The starting design was a 67-residue minibinder of three helices, set against a Transposase Synechocystis PCC 6803 domain-containing protein from Bacteria candidate phyla.

Target sequence: MSHKIPIEVRNLVMERIKVDGINANCAATEAGLSPKTVYGWLAKETHKSGVSWAEHNKLKRENKQLKEIIGHITLGMQQTKKN

Starting binder sequence: SFEAEYIYLDIIQDFTTEAKKFIDDEEKTKKLLKKFLRKLKKLAKIADNEDAKEIIEIVEKSLELIN

Structure prediction before any mutation:
Amino acid sequence: MSHKIPIEVRNLVMERIKVDGINANCAATEAGLSPKTVYGWLAKETHKSGVSWAEHNKLKRENKQLKEIIGHITLGMQQTKKN
Amino acid sequence: SFEAEYIYLDIIQDFTTEAKKFIDDEEKTKKLLKKFLRKLKKLAKIADNEDAKEIIEIVEKSLELIN
Repeated sequence: MSHKIPIEVRNLVMERIKVDGINANCAATEAGLSPKTVYGWLAKETHKSGVSWAEHNKLKRENKQLKEIIGHITLGMQQTKKN
Repeated sequence: SFEAEYIYLDIIQDFTTEAKKFIDDEEKTKKLLKKFLRKLKKLAKIADNEDAKEIIEIVEKSLELIN
């Protein structure tokens, strides 16, 4: 997971995610890095900040929205299929 | 772990973005659900993520119902 990558490169990638709003996968690709490397950096930063309960609440909201979208898709497709 | 949480967030954000774009395209939406399921199962192999496990079951049920 962790590699010896210059701090300047790490900071640029993190800025792309936090300031420019691109997802971690895309930011890693721009830098020629594995997405796992960038995920590791994000996890370390979150652990250091001590805000995991706030991220937990955000994750709970995202999960609820996700379930609603899946449910909407399922019901819509069931109505167009002869079940 | 926090790594799994960020991977999960990326996966679900990609899915929700794509699903909104193709809401009226049944074939693309089915393909998207299968791709989403594949990505979630990959995550579940490398991390104990309860949210991913729950969503996997929901997506599998959805695919059964629309198949």

The binder's first helix spanned two parts of the target. Near its beginning, Phe2, Glu3, Tyr6 and Ile7 lay against the target helix carrying Tyr39, Leu42 and Ala43, while binder Asp10 hydrogen-bonded to target Tyr39 and the backbone of Ala24 and Asn25. Farther along, binder Ile12, Phe15 and Thr16 met a nonpolar stripe formed by Leu66, Ile69 and Ile70 on the target's long final helix. The binder's other two helices also lay along this helix. Nothing was measured in a lab: the structures and the call on each effect were computed.

The first candidate carried Phe15→Met, which was predicted to make the binder hold the target less well. The phenylalanine ring had rested on target Leu66 and Ile70, and with methionine the binder could not be placed reliably. A flexible chain, although nonpolar, probably made a poor substitute for a broad, rigid ring. The starting design remained the running best.

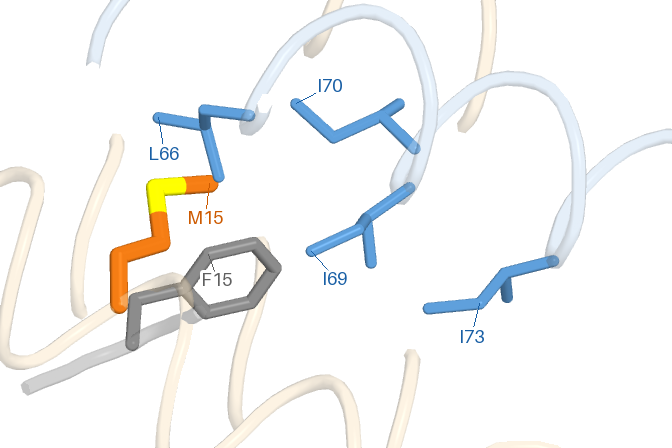
Phe15→Met, with the old side chain in gray, the new one in orange, and target Leu66, Ile69, Ile70 and Ile73 in blue. In every panel, a dashed line is a polar contact in that particular model; the text goes by what most predictions agree on, which may be fewer bonds.

With Ile7→Leu, Phe15→Trp and Leu65→Lys, the modelled complex was likely looser than with the running best. The original residues had touched target Tyr39, the Leu66 and Ile70 pair, and the Thr74 and Gln78 pair, respectively. No dependable arrangement emerged for the variant. Tryptophan may have been too bulky, but any of the three swaps could have been responsible.

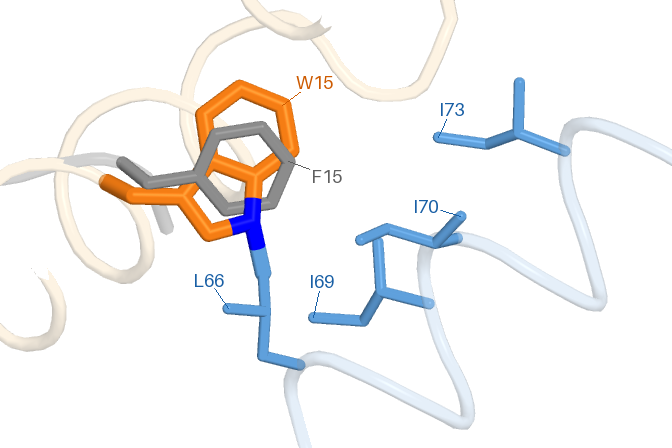
Phe15→Trp beside target Leu66, Ile69, Ile70 and Ile73.

Our model suggested that Tyr6→Asn with Phe15→Ile hindered recognition of the target. Binder Tyr6 had leaned on target Leu42 and Ala43 and hydrogen-bonded to Thr46 and Glu55, a reach that the shorter asparagine would struggle to match. This candidate removed an aromatic ring from each part of the interface, and its position on the target was left uncertain.

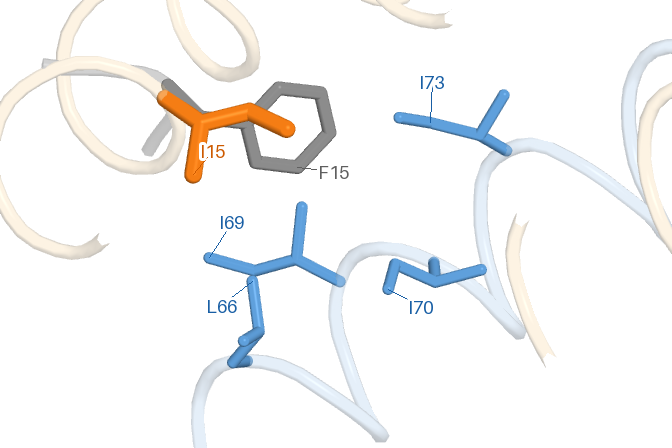
Phe15→Ile, overlaid on the earlier pose, near target Leu66, Ile69, Ile70 and Ile73.

For Tyr6→Trp, the computed verdict was a roughly equivalent binder. Tryptophan kept the contact with target Leu42 and the hydrogen bond to Thr46, lost Ala43, and lay against Glu55 instead of bonding to it. Binder Glu3 also reached target Tyr39. Another aromatic residue with a hydrogen-bond donor apparently served about as well, but the swap was not kept.

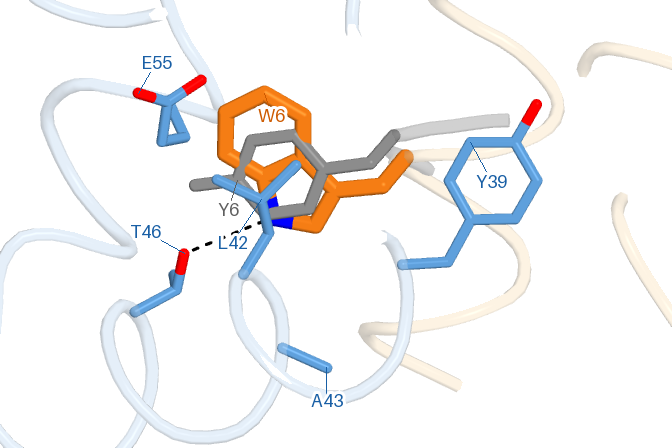
Tyr6→Trp among target Tyr39, Leu42, Ala43, Thr46 and Glu55.

Together, Tyr6→Phe, Asp10→Ile and Ile66→Glu made predicted binding worse. The first two swaps removed side-chain groups that had hydrogen-bonded to the target, and the third put a charge where isoleucine had nestled against target Thr74 and Met77. Each was a plausible cost, though there was no trustworthy structure in which to examine them.

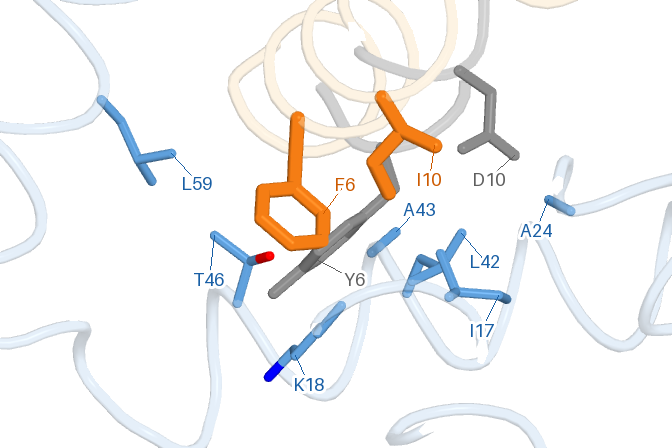
Tyr6→Phe and Asp10→Ile with target residues including Ile17, Ala24, Leu42 and Thr46.

The complex bearing Phe2→Val, Ile12→Val and Ile55→Met was expected to be looser than that of the running best. Binder Phe2 had touched target Ala43 and His47, while binder Ile12 and Ile55 both met target Leu66. Shortening one isoleucine and unbranching the other may have disturbed this shared packing, but the new contacts could not be established.

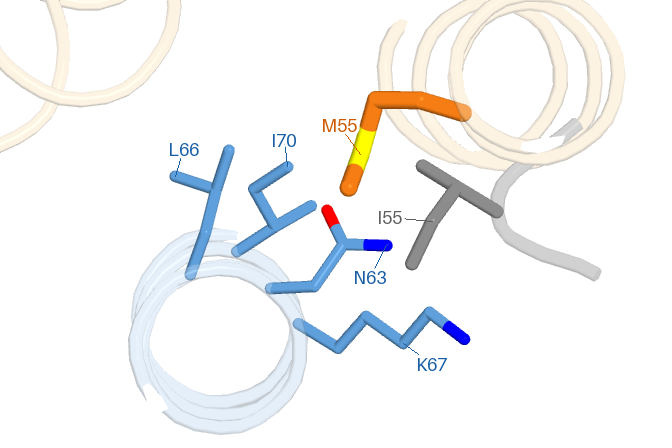
Ile55→Met next to target Asn63, Leu66, Lys67 and Ile70.

The model indicated that Asp14→Glu, Phe15→Tyr and Lys20→Ile together weakened recognition. Binder Asp14 had hydrogen-bonded to target Asn23, whereas binder Lys20 only grazed target Gln65 and Ile69. The variant found no convincing placement. A hydroxyl on the nonpolar stripe, or an acid too long for its partner, might have been the cause.

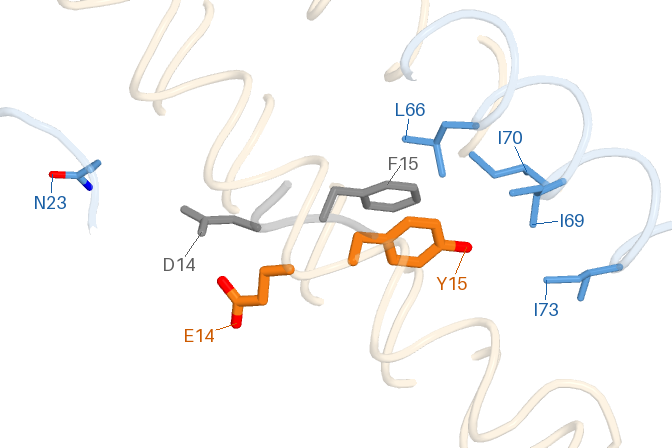
Phe15→Tyr and Asp14→Glu with target Asn23, Leu66, Ile69, Ile70 and Ile73.

The candidate with Asp10→Phe and Ile58→Phe came out as an impaired binder in the prediction. A phenylalanine side chain could make none of the aspartate's hydrogen bonds, and at binder position 58 it added bulk where isoleucine had met target Lys67 and Ile70. With the docking unresolved, lost bonds and crowding both remained possible explanations.

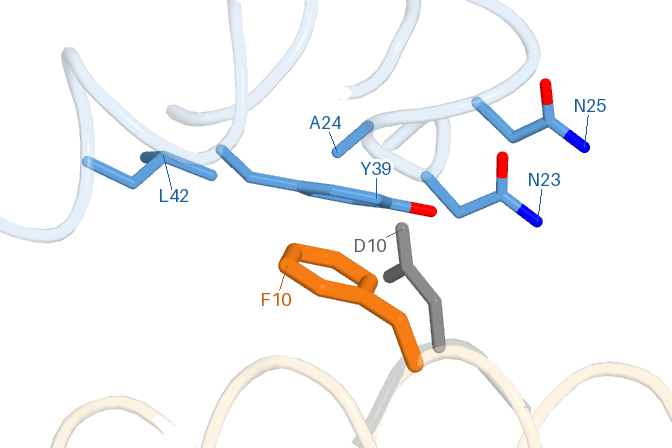
Asp10→Phe, overlaid on the earlier pose, near target Asn23, Ala24, Asn25, Tyr39 and Leu42.

Combining Ile7→Phe, Phe15→Val and Thr16→Ile was predicted to worsen binding. These swaps enlarged the residue facing target Tyr39, shrank the one on Leu66 and Ile70, and made the one on Leu66 and Ile69 greasier. No clear binding geometry resulted, so nonpolar bulk added elsewhere did not appear to make up for the missing ring.

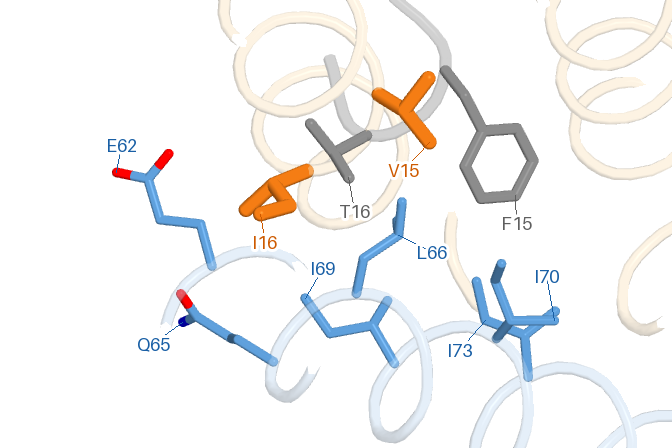
Thr16→Ile and Phe15→Val along target Glu62, Gln65, Leu66, Ile69, Ile70 and Ile73.

With Phe15→Ile alone, the computed complex was likely looser than with the running best. Where phenylalanine had covered target Leu66 and Ile70, isoleucine gave no reliable interface. Two different nonpolar replacements had now fallen short on their own, which suggested that this site depended on shape as well as hydrophobicity.

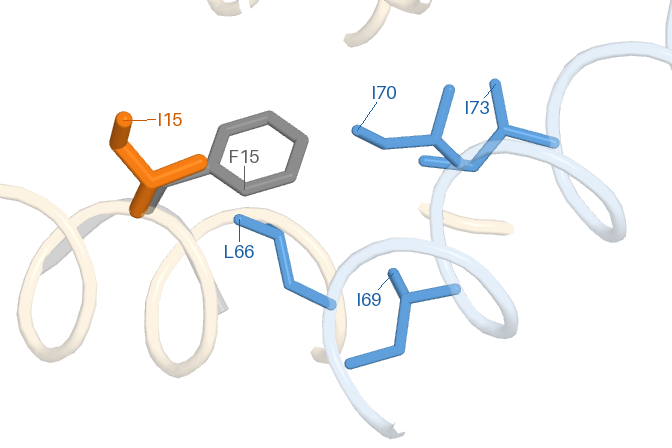
Phe15→Ile, superimposed on the earlier pose, facing target Leu66, Ile69, Ile70 and Ile73.

Our model suggested that Glu3→Gln had little effect on recognition. Glutamate had touched target Ala43, while glutamine made no lasting contact. Neither that contact nor the negative charge seemed to matter much here, and the running best kept its glutamate.

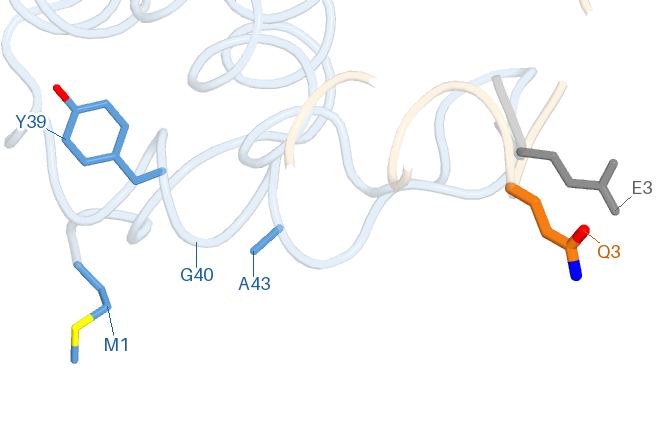
Glu3→Gln near target Met1, Tyr39, Gly40 and Ala43.

For Phe15→Tyr with Leu65→Val, the predicted verdict was an impaired binder. Its placement was too doubtful to yield contacts. Burying an unpartnered hydroxyl against target Leu66 and Ile70 would be costly, but the shorter valine might also have lost touch with target Thr74 and Gln78, so tyrosine could not be singled out.

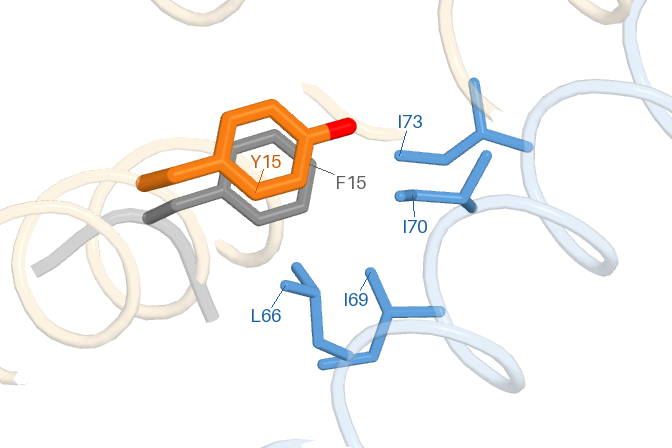
Phe15→Tyr opposite target Leu66, Ile69, Ile70 and Ile73.

The pair Phe2→Pro and Leu9→Arg made predicted binding better. Proline kept the contact with target Ala43 and exchanged His47 for Thr46, while arginine stayed on target Leu59 but left Glu62. Elsewhere, binder Glu3 reached target Tyr39, and target Asn25 gained a contact from binder Asp10 and a hydrogen bond from binder Asp14. Proline is well tolerated in a helix's first turn, and the helix may have seated more closely, though neither swap could be credited alone. This candidate became the running best.

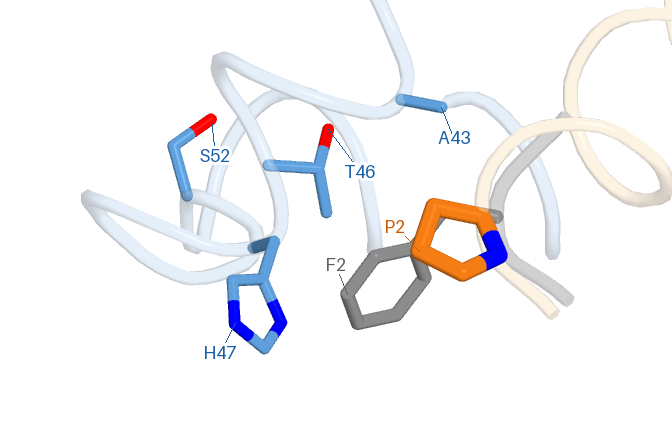
Phe2→Pro beside target Ala43, Thr46, His47 and Ser52.

When Glu5→Phe was added, the modelled complex was likely far tighter than with the running best. Glutamate had only brushed target Leu59, whereas phenylalanine settled against Val51, Glu55, His56 and Leu59. Binder Tyr6 also gained contacts with target Ile17 and Glu55, although those at target Asn23 and Asn25 thinned. The ring probably covered a largely unused surface, and removing an acid near target Glu55 may have helped too. The swap was carried forward.

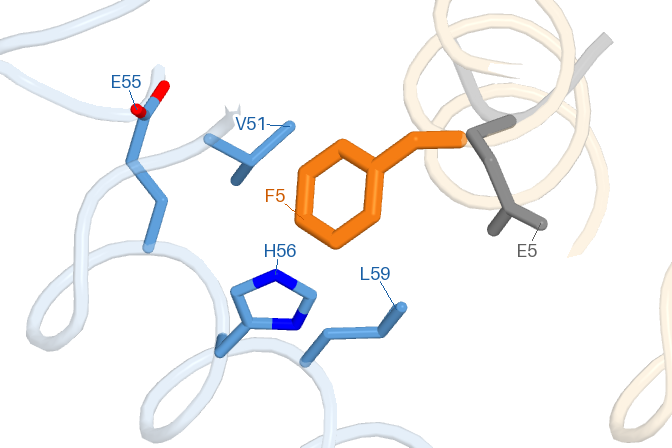
Glu5→Phe with target Val51, Glu55, His56 and Leu59.

According to the model, Phe5→His, Lys20→Arg and Lys30→Tyr together enhanced recognition. Histidine lost target His56 but kept a ring against Val51, Glu55 and Leu59, and it hydrogen-bonded to Glu55. Arginine rested on target Ile69, which lysine had scarcely reached, and tyrosine took over the contact with target Met77. Binder Pro2 and Glu3 gained hydrogen bonds to target Thr46 and His47, the proline through its backbone, while binder Tyr6 lost bonds to target Lys18 and Glu55. The contributions could not be separated, and all three swaps entered the running best.

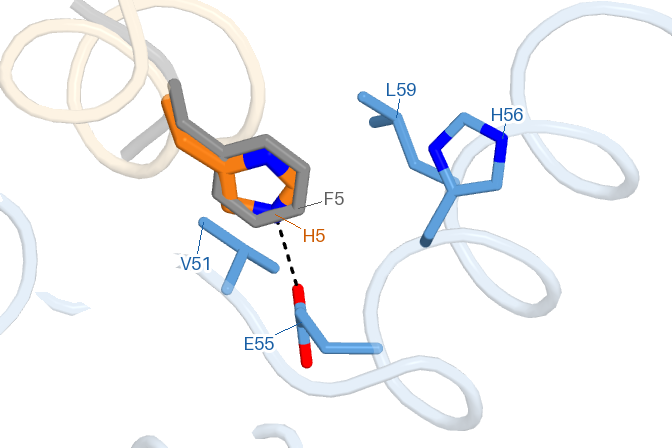
Phe5→His among target Val51, Glu55, His56 and Leu59.

For Asp10→Glu, the computed verdict was a severely impaired binder. Aspartate had tucked against target Asn23, Ala24 and Tyr39, hydrogen-bonding to that tyrosine and to the backbone of Ala24 and Asn25. Glutamate held no stable contact at all. Since the charge was unchanged, its extra methylene probably carried the carboxylate past backbone groups that had little freedom to follow. Aspartate stayed.

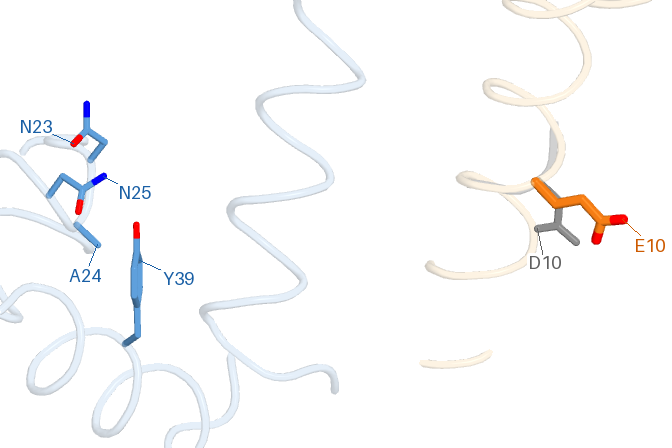
Asp10→Glu near target Asn23, Ala24, Asn25 and Tyr39.

Arg9→Val was predicted to make binding much worse. In the running best, the arginine by now hydrogen-bonded to the backbone of target Ile17 and Ile22, formed a salt bridge with Glu55 and lay along Leu59, despite the nearby positive charge of target Lys58. Valine merely skimmed target Leu59 and Glu62. The long, charged chain had apparently tied separate parts of the target together in a way that valine could not, and it was retained.

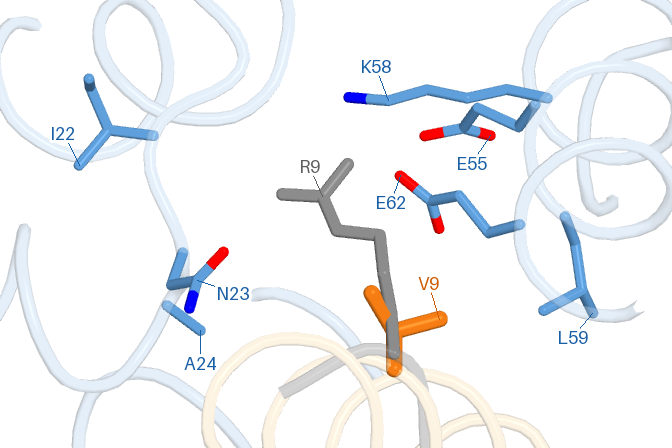
Arg9→Val with target residues including Ile22, Glu55, Lys58, Leu59 and Glu62.

The complex bearing Arg20→Glu and Ile23→Met was expected to be about as tight as that of the running best. Arginine had touched target Ile69, and isoleucine, in a binder loop, had touched target His72 and Ile73. Neither replacement kept a steady contact, though binder Thr29 regained target Met77. The lost contacts seemed to contribute little, and the swaps were not adopted.

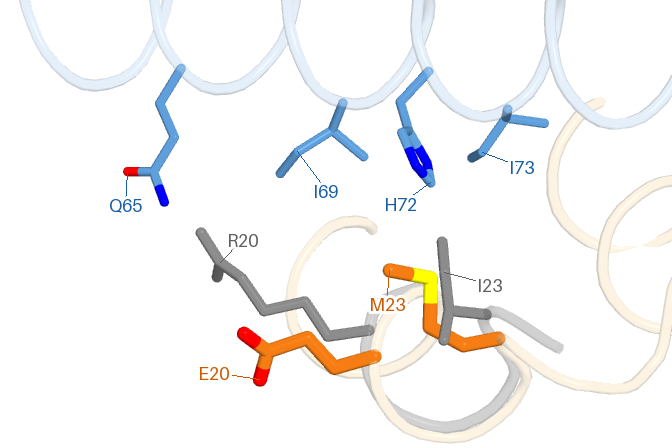
Arg20→Glu and Ile23→Met beside target Gln65, Ile69, His72 and Ile73.

The best design overall therefore differed from the start by Phe2→Pro, Glu5→His, Leu9→Arg, Lys20→Arg and Lys30→Tyr. It was predicted to bind far better than the starting design, and its interface was modelled with confidence.

Final binder sequence: SPEAHYIYRDIIQDFTTEARKFIDDEEKTYKLLKKFLRKLKKLAKIADNEDAKEIIEIVEKSLELIN

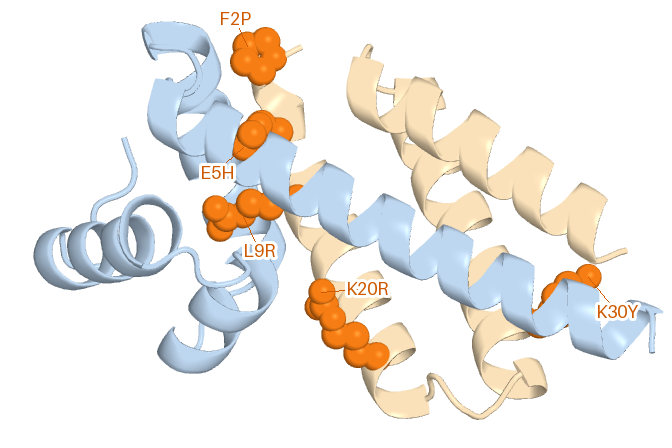
The whole final complex, with the target in pale blue, the binder in pale orange, and side chains that differ from the start as orange spheres.

Against this target, the predictions favored a binder anchored through its first helix. Position 10 called for aspartate, sized to meet target Tyr39 and the backbone of Ala24 and Asn25. Position 9 favored arginine, reaching both target Glu55 and the backbone of Ile17 and Ile22. Position 5 favored a ring against target Val51, Glu55 and Leu59, with phenylalanine supported on its own and histidine as part of a combination. Position 15 did best with phenylalanine over target Leu66 and Ile70.

The predictions allowed more freedom elsewhere in the binder. Position 6 accepted tyrosine or tryptophan, position 3 tolerated glutamine in the starting design, and positions 20 and 23 could change together with little effect. Ile55, Ile58, Leu65 and Ile66 lined the target's long helix, but they were changed only alongside other swaps, so their individual importance remained open. The changes to avoid, as computed, were lengthening the acid at position 10, putting a short nonpolar residue at position 9, and trading the ring at position 15 for an aliphatic chain.